# Fitting a nanobody to the C-terminal surface of a GIY-YIG protein

A surface made largely of leucine, proline, glycine and phenylalanine offers few polar side chains to hold a binder in register. A partner has to match its nonpolar shape while satisfying exposed backbone groups and the polar residues nearby. That was the problem posed by the C-terminal region of this target, a bacterial GIY-YIG domain-containing protein.

Target sequence: MSWCLYLLECSDGSYYAGITNDLENRINAHNNGTGAKYTRGRSPVKLIAQQAFENRSEASKAESQIKKLPKNLKPGFFA

Starting nanobody: QLQLVESGGGLVQAGGSLRLSCTASGSANIMGWFRQGPGKEREFVAVINLSDGSAYYVDSVKGRFTISRDNAKNTLYLQMNSLKSEDTAVYYCAANTGPGLRPYEYWGKGTRVTVSS

Structure prediction before any mutation:
């Protein structure tokens, strides 16, 4: 499994960015309320975008960068 | 279909400057620059929202690179100053048309930038 950055749209219209090496299970965890504090109470979530990275370190760098972008520009981060 | 053509790449010494251009065949709502260095994945460099002019940069280029647009020419620019060897890459212009923000649908073929020490 490869590491990826992903962007979710939450039920309240907000965005959540994260990284994972198992995207399907991670989205299920978000929808089950076991994924992250932010997404609890904001399910269901919808996958907006994803991008694979060479390893966890590169995915983490990307996660740090996308979190600095305003909401309306986050989809423009993905290649 | 929107076409994007990059230009302005070349060989430059470290500390030097280059200005990249990307001419679009039509209007876009959001445009950005990406780059792919040797042996690396394509990575975000900068994005501009063409409706309000707001721009954001990856941290490694902040203070050195400036994204801008000439709306009359449908041309996006990337002014690159204080270039470093790690800036060596093929630079790609990307754009979306229409309402809503989503991953880029249109990409140029790229322009090569080589920074020598």
């Amino acid at each position: 499994m490869s590491w990826c950055l992903y962007l979710l749209e939450c039920s309240d219209g907000s965005y959540y960015a994260g990284i994972t090496n198992d995207l399907e299970n991670r989205i299920n965890a978000h929808n089950n309320g076991t994924g992250a504090k932010y997404t609890r109470g904001r399910s269901p979530v919808k996958l907006i975008a994803q991008q694979a990275f060479e390893n966890r370190s590169e995915a983490s760098k990307a996660e740090s960068q996308i979190k600095k972008l305003p909401k309306n520009l986050k989809p423009g981060f993905f290649a | 279909q929107l076409q994007l053509v990059e230009s302005g790449g070349g060989l430059v010494q470290a500390g030097g400057s280059l200005r990249l251009s990307c001419t679009a065949s039509g209007s876009a709502n959001i445009m950005g620059w990406f780059r792919q260095g040797p042996g690396k994945e394509r990575e975000f460099v900068a994005v501009i929202n063409l409706s309000d002019g707001s721009a954001y940069y990856v941290d490694s280029v902040k203070g050195r690179f400036t994204i801008s647009r000439d709306n009359a020419k449908n041309t996006l620019y990337l002014q690159m100053n204080s270039l470093k060897s790690e800036d060596t890459a093929v630079y790609y212009c990307a754009a979306n048309t229409g309402p809503g923000l989503r991953p880029y649908e249109y990409w140029g073929k790229g322009t090569r930038v080589t920074v020598s020490s």

All structures and binding outcomes here were predicted by computer, not measured. Numbering is sequential along each chain and follows no antibody scheme.

In the starting model, the binder's framework residues Phe34 and Phe44 lay against target Phe77, and binder Asp59 formed hydrogen bonds to target Gln65 and a salt bridge with Lys68. The binder's third hypervariable loop, CDR3, reached target Ala49, Asn72, Pro75 and Gly76. Every replacement was made in the binder, and each trial was compared with the reference, the best design up to that point.

## Trial 1: Ile30→Trp, Asn49→Ser, Leu101→Ile, Tyr104→Arg

Binder Ile30 and Asn49 grazed target Leu73. In CDR3, Leu101 rested on target Asn72 and Pro75, while Tyr104 hydrogen-bonded to the target's Gly76 backbone. The variant ranked worse and was dropped. It could not be placed reliably, so no contact explained the loss.

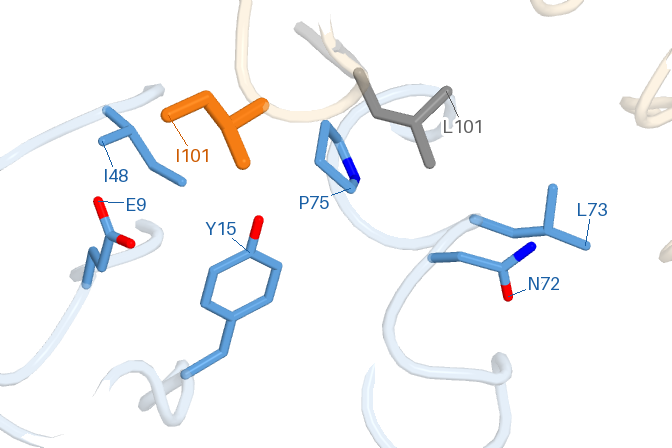
Leu101→Ile near target Asn72, Leu73 and Pro75, with the old side chain gray, the new one orange and target residues blue. The close-ups each come from a single predicted structure, whose polar contacts are dashed; the discussion ignores those that don't recur across predictions.

## Trial 2: Ile30→Trp, Asn49→Trp, Pro103→Met, Tyr104→Gln

Two tryptophans replaced light contacts with target Leu73, while the CDR3 replacements removed proline from target Ala49 and tyrosine from Gly76. This design ranked far lower. Its pose was uncertain, but two indoles near one leucine may have been too crowded.

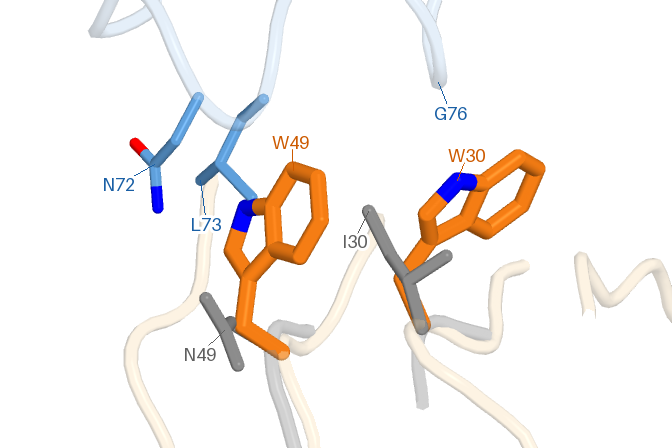
Asn49→Trp and Ile30→Trp, overlaid on the reference pose beside target Asn72, Leu73 and Gly76.

## Trial 3: Pro103→Asn, Tyr104→Phe

Binder Pro103 and Tyr104 sat against target Ala49 and Gly76, respectively. Replacing both gave a much poorer predicted binder, with no dependable pose. Proline restrains a loop and phenylalanine lacks tyrosine's hydrogen-bonding hydroxyl, so either change could have mattered.

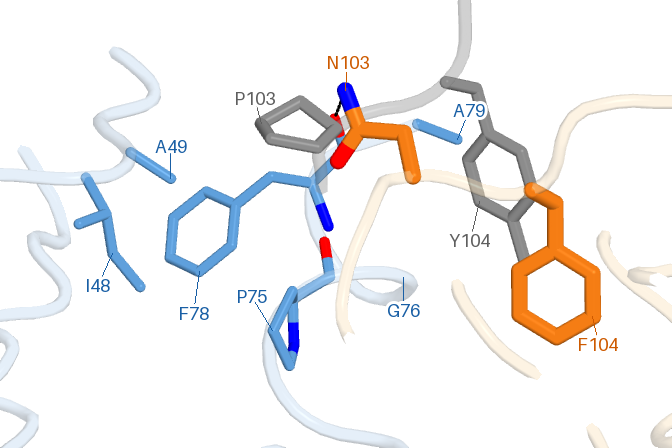
Pro103→Asn and Tyr104→Phe with target Ile48, Ala49, Pro75 and Gly76.

## Trial 4: Tyr56→Arg, Leu101→Val, Arg102→Ala, Pro103→Gly

Binder Tyr56 covered target Leu69, Pro70 and Leu73, and the three loop residues between them met target Ala49, Asn72 and Pro75. The modelled interaction became far weaker, and its geometry unclear. A charge beside nonpolar residues, or a smaller and more flexible set of loop residues, might have been responsible.

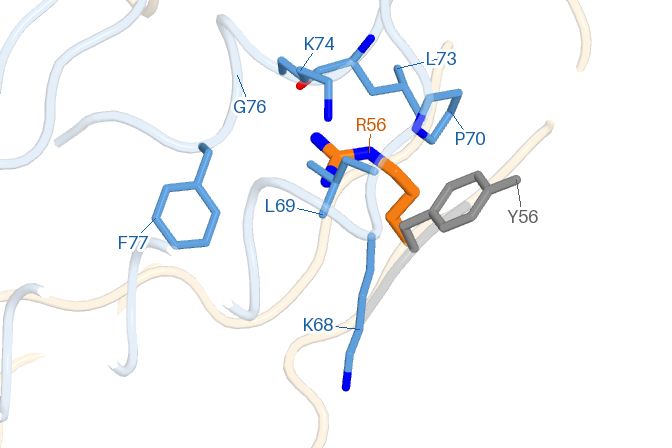
Tyr56→Arg, superimposed on the reference pose near target Leu69, Pro70 and Leu73.

## Trial 5: Asn49→Met, Tyr104→Gln

Binder Asn49 only brushed target Asn72 and Leu73, whereas binder Tyr104 both packed against and hydrogen-bonded to target Gly76. The pair ranked far worse, without a settled pose. Glutamine can hydrogen-bond too, but perhaps could not stand in for a flat ring.

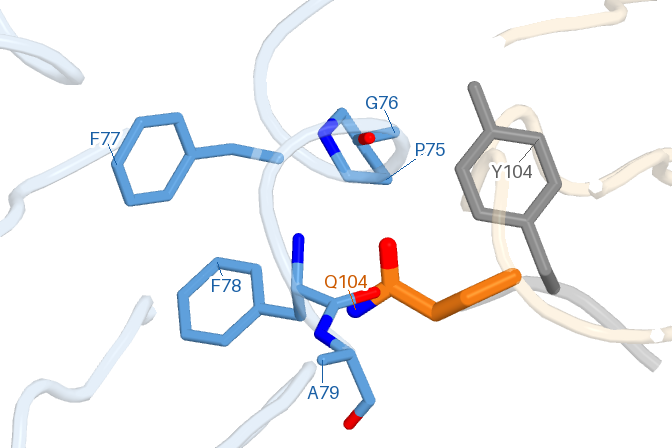
Tyr104→Gln, overlaid on the reference pose by target Pro75, Gly76 and Phe77.

## Trial 6: Ile30→Val, Arg102→Trp

Both original residues made marginal contacts, isoleucine with target Leu73 and arginine with target Pro75. Their replacement was expected to hurt badly. No trustworthy pose emerged, and such slight starting contacts did not explain so large a loss.

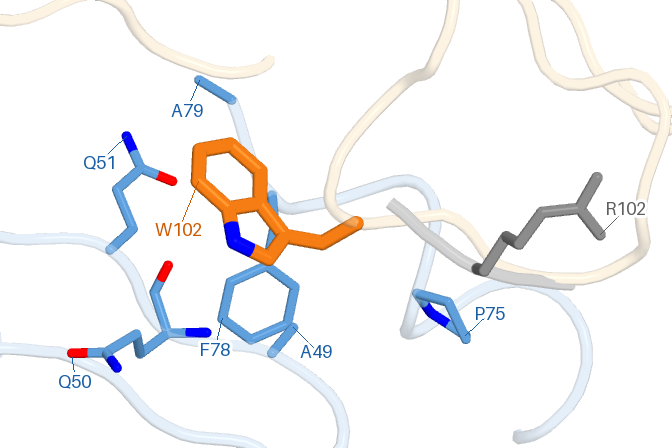
Arg102→Trp, laid onto the reference pose near target Ala49, Gln51 and Pro75.

## Trial 7: Ser54→Lys, Tyr104→Phe

Binder Ser54 skimmed target Leu73, and binder Tyr104 held the backbone of target Gly76. The variant ranked much lower, leaving the starting design as the reference. Its placement was unreliable, but a second loss with Phe104 cast suspicion on the missing hydroxyl, without clearing the lysine.

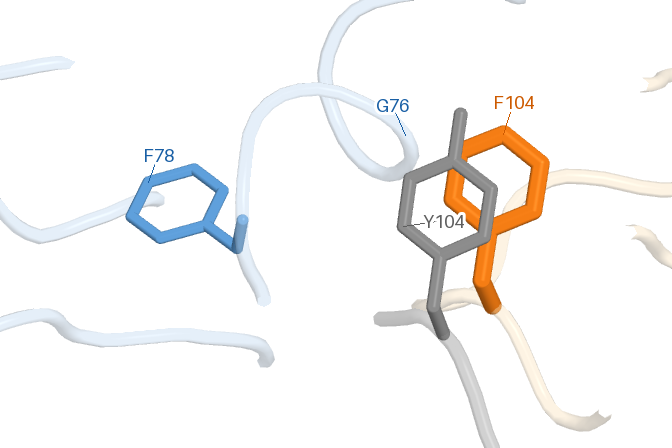
Tyr104→Phe beside target Gly76 and Phe78.

## Trial 8: Asn49→Gln, Leu101→Phe, Arg102→Leu, Tyr104→His

Binder Asn49 and Arg102 made only glancing contacts. Leu101 leaned on target Asn72 and Pro75, and binder Tyr104 engaged target Gly76. This combination ranked better and became the reference.

Binder Gln49 now hydrogen-bonded to target Asn72, and binder His104 preserved both the packing and the backbone hydrogen bond at target Gly76. The new Phe101 and Leu102 touched the target only lightly. Elsewhere, binder Ile30 settled against target Leu73, while binder Pro103 left target Ala49. Histidine apparently did tyrosine's job with a smaller polar ring, but the gain could not be assigned to any one replacement.

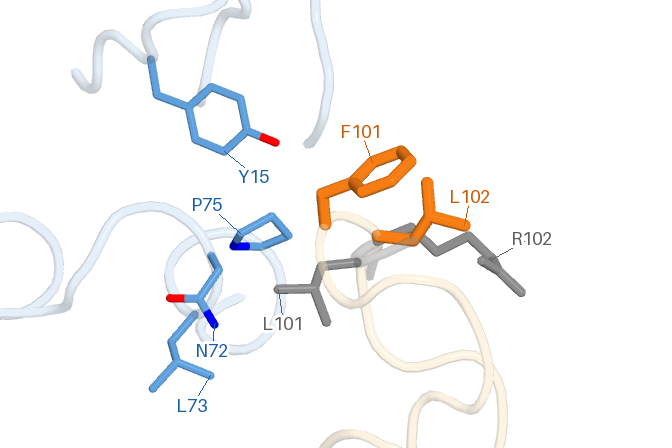
Leu101→Phe and Arg102→Leu with target Tyr15, Asn72, Leu73 and Pro75.

## Trial 9: Ile30→Trp, His104→Gln

In the new reference, Ile30 pressed on target Leu73 and His104 bonded to target Gly76. Exchanging them made the modelled interaction much weaker and left the pose unresolved. Excess bulk at position 30 and loss of the ring at 104 were both plausible causes.

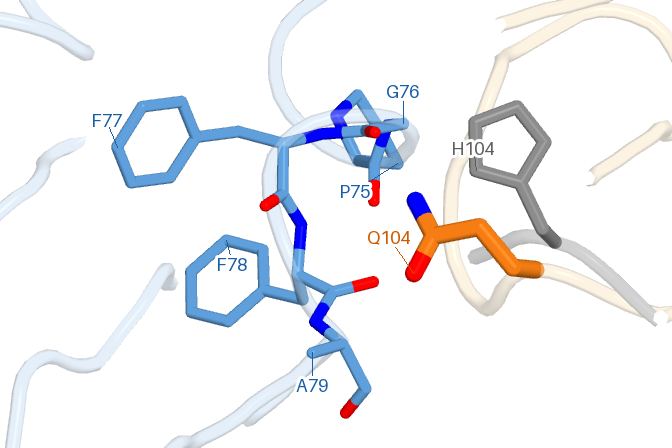
His104→Gln, superimposed on the reference pose near target Pro75, Gly76 and Phe78.

## Trial 10: Val47→Trp, Phe101→Trp, Pro103→Phe, His104→Tyr

Binder Val47, Pro103 and His104 lay on target Leu73, Pro75 and Gly76, respectively, while binder Phe101 grazed target Tyr15, Asn72 and Pro75. The design ranked far worse and had no credible pose. Enlarging four side chains at once may have overfilled the interface.

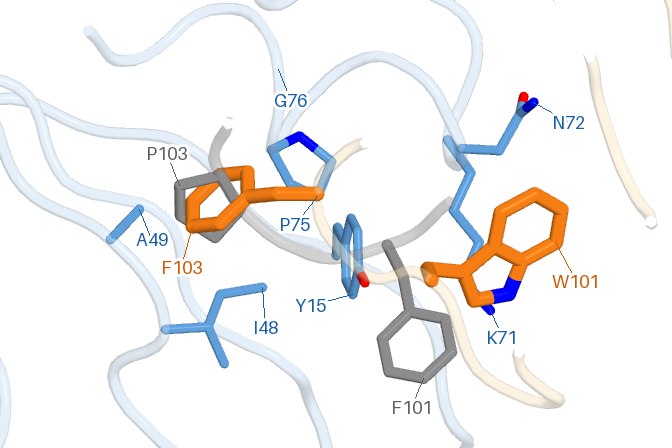
Phe101→Trp and Pro103→Phe among target Tyr15, Ile48, Ala49, Asn72 and Pro75.

## Trial 11: Gln49→Arg, Ala55→Thr, Asn96→Ala, Leu102→Arg

Binder Gln49 hydrogen-bonded to target Asn72, and binder Leu102 brushed target Pro75 and Gly76. The other two had no consistent target contact. The result was a far poorer predicted binder. With its position uncertain, the cost of burying added positive charge was only a possible explanation.

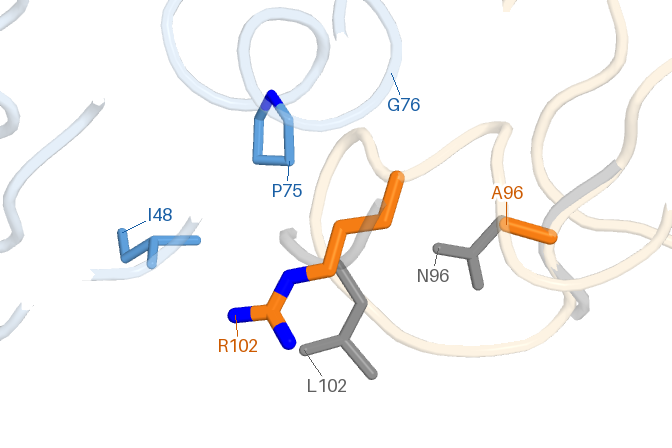
Leu102→Arg and Asn96→Ala, overlaid on the reference pose with target Ile48, Pro75 and Gly76.

## Trial 12: Gln49→Asn, Tyr56→Ala

Binder Gln49, which bonded to target Asn72, reverted to asparagine. Binder Tyr56, spread across target Leu69, Pro70 and Leu73, was cut back to a methyl group. The variant ranked far higher and was carried forward as the reference.

The restored Asn49 merely grazed target Asn72 and Leu73, and the new Ala56 retained only target Leu69. Binder Arg42 also lost its backbone hydrogen bond to target Gln51. In exchange, binder Val47 reached target Gly76 and binder Pro103 regained target Ala49. Removing the large ring may have let the surfaces seat better, although the reversion could also have contributed.

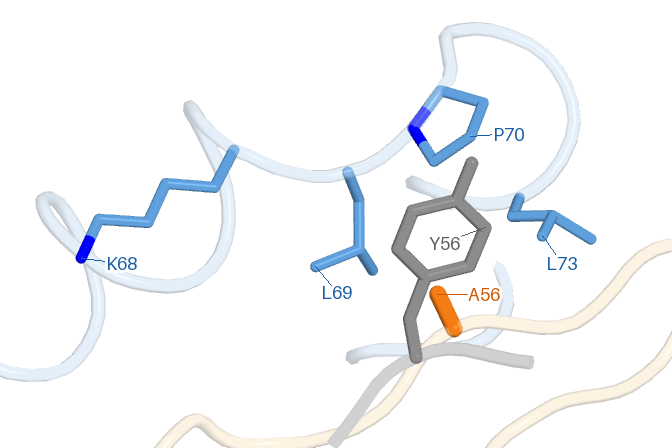
Tyr56→Ala facing target Lys68, Leu69, Pro70 and Leu73.

## Trial 13: Ile30→Ser, Asn49→Arg

Binder Ile30 supplied nonpolar packing against target Leu73, which binder Asn49 touched lightly along with target Asn72. These replacements were expected to hurt greatly. The pose was indeterminate, but a hydroxyl and a charged group would probably make poor neighbours for leucine.

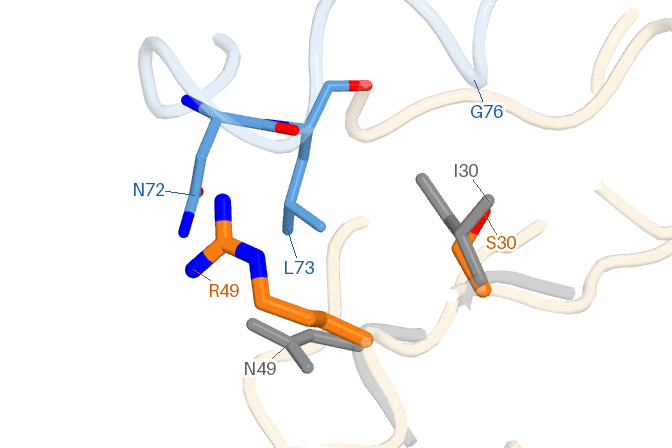
Ile30→Ser and Asn49→Arg, laid onto the reference pose beside target Asn72, Leu73 and Gly76.

## Trial 14: Ile30→Tyr, Val47→Tyr

Both branched side chains met target Leu73, and the valine also reached target Gly76. The double tyrosine ranked much lower and could not be positioned with confidence. Space that suited compact aliphatic groups may have been too tight for rings.

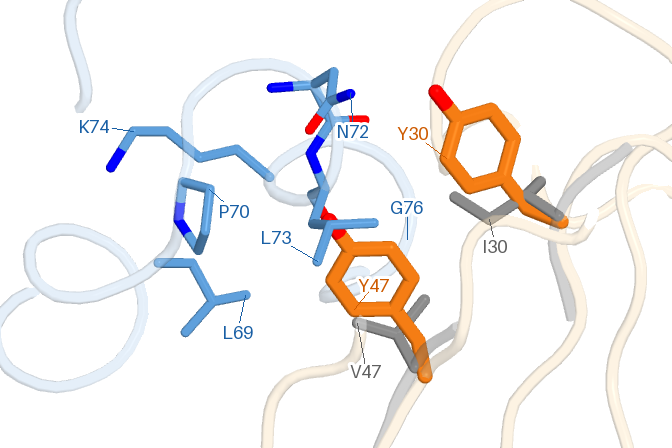
Val47→Tyr and Ile30→Tyr, overlaid on the reference pose around target Leu69, Leu73 and Gly76.

## Trial 15: Ala56→Met, His104→Thr

Binder Ala56 sat on target Leu69, and binder His104 on target Gly76. The modelled interaction weakened sharply, leaving no reliable contacts to inspect. Methionine may have restored unwelcome bulk, or threonine may have been too short to reach the target backbone.

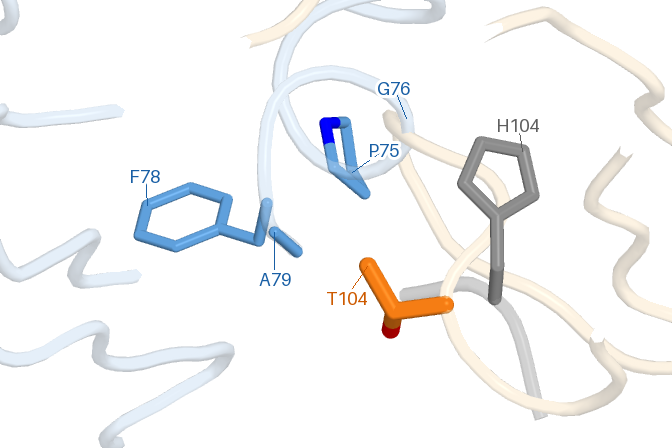
His104→Thr, superimposed on the reference pose by target Pro75, Gly76 and Phe78.

## Trial 16: Ile30→Thr, Asn49→Arg, Ala56→Tyr, Pro103→Tyr

Binder Ile30 and, loosely, Asn49 contacted target Leu73. The alanine met target Leu69, and the proline target Ile48 and Ala49. This variant ranked far worse. Its pose was doubtful, and the effects of added polarity and added bulk could not be separated.

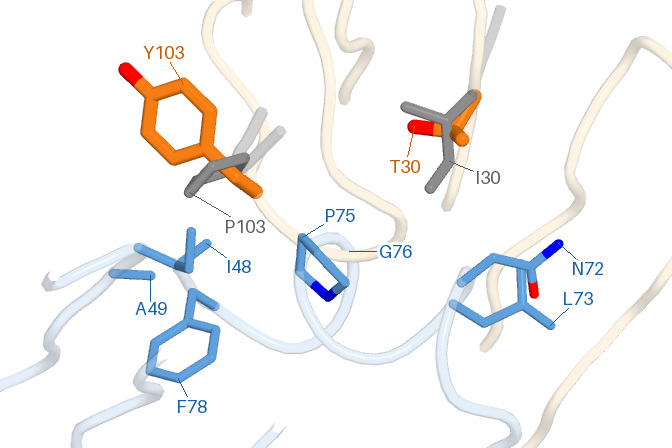
Pro103→Tyr and Ile30→Thr, laid onto the reference pose with target Ile48, Ala49 and Leu73.

## Trial 17: Ile48→Leu, Ser54→Leu, Phe101→Tyr, Leu102→Met

Binder Ile48 and Ser54 skirted target Leu73. In CDR3, Phe101 now rested on target Asn72, and Leu102 brushed target Pro75. The design was a much poorer predicted binder, with no clear pose. The contacts did not account for this, as most of the replacements were chemically mild.

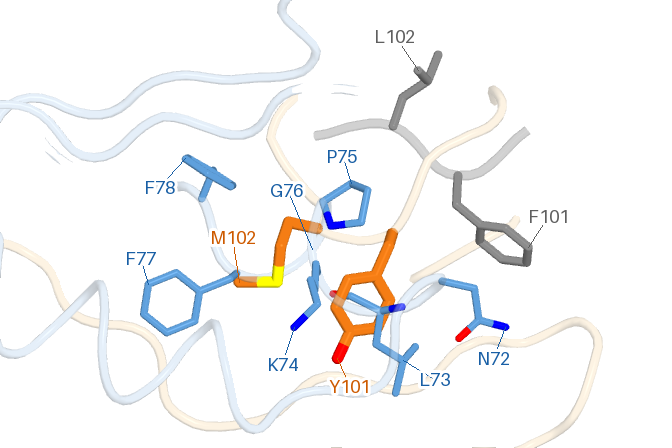
Phe101→Tyr and Leu102→Met, overlaid on the reference pose near target Asn72, Leu73 and Pro75.

## The final design: Tyr56→Ala, Leu101→Phe, Arg102→Leu, Tyr104→His

The best design came from trial 12. It ranked far better than the start, and its interface was predicted with confidence.

Final sequence: QLQLVESGGGLVQAGGSLRLSCTASGSANIMGWFRQGPGKEREFVAVINLSDGSAAYVDSVKGRFTISRDNAKNTLYLQMNSLKSEDTAVYYCAANTGPGFLPHEYWGKGTRVTVSS

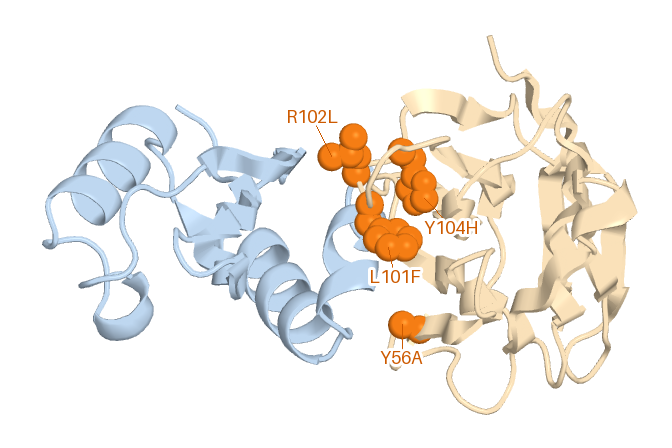
The final complex, with the target pale blue, the binder pale orange and side chains that differ from the start as orange spheres.

No replacement was tested alone, so the preferences at individual positions are inferences. The predictions favored compact nonpolar side chains against target Leu69 and Leu73, supplied by binder Ile30, Val47 and Ala56, with a neutral amide nearby at position 49. In CDR3 they favored a hydrogen-bonding ring at 104, histidine or tyrosine, for the target's Gly76 backbone, and proline at 103 against target Ile48 and Ala49. Binder Phe101, on target Asn72, and the peripheral Leu102 completed that loop's contact surface.

The rest of the interface was never varied. Binder Phe34, Phe44, Arg42 and Trp107 covered the target's tail from Phe77 to Ala79, while binder Val58 and Asp59 met target Gln65, the aspartate also pairing with target Lys68. Binder Glu41 ended up near the like-charged target Glu54, an untested liability.

The predictions disfavored combinations that put aromatics at binder positions 30 or 47, placed arginine at 49, removed Pro103, or took away either the ring or its hydrogen-bonding group at 104. Overall, they favored a close, compact fit over added bulk.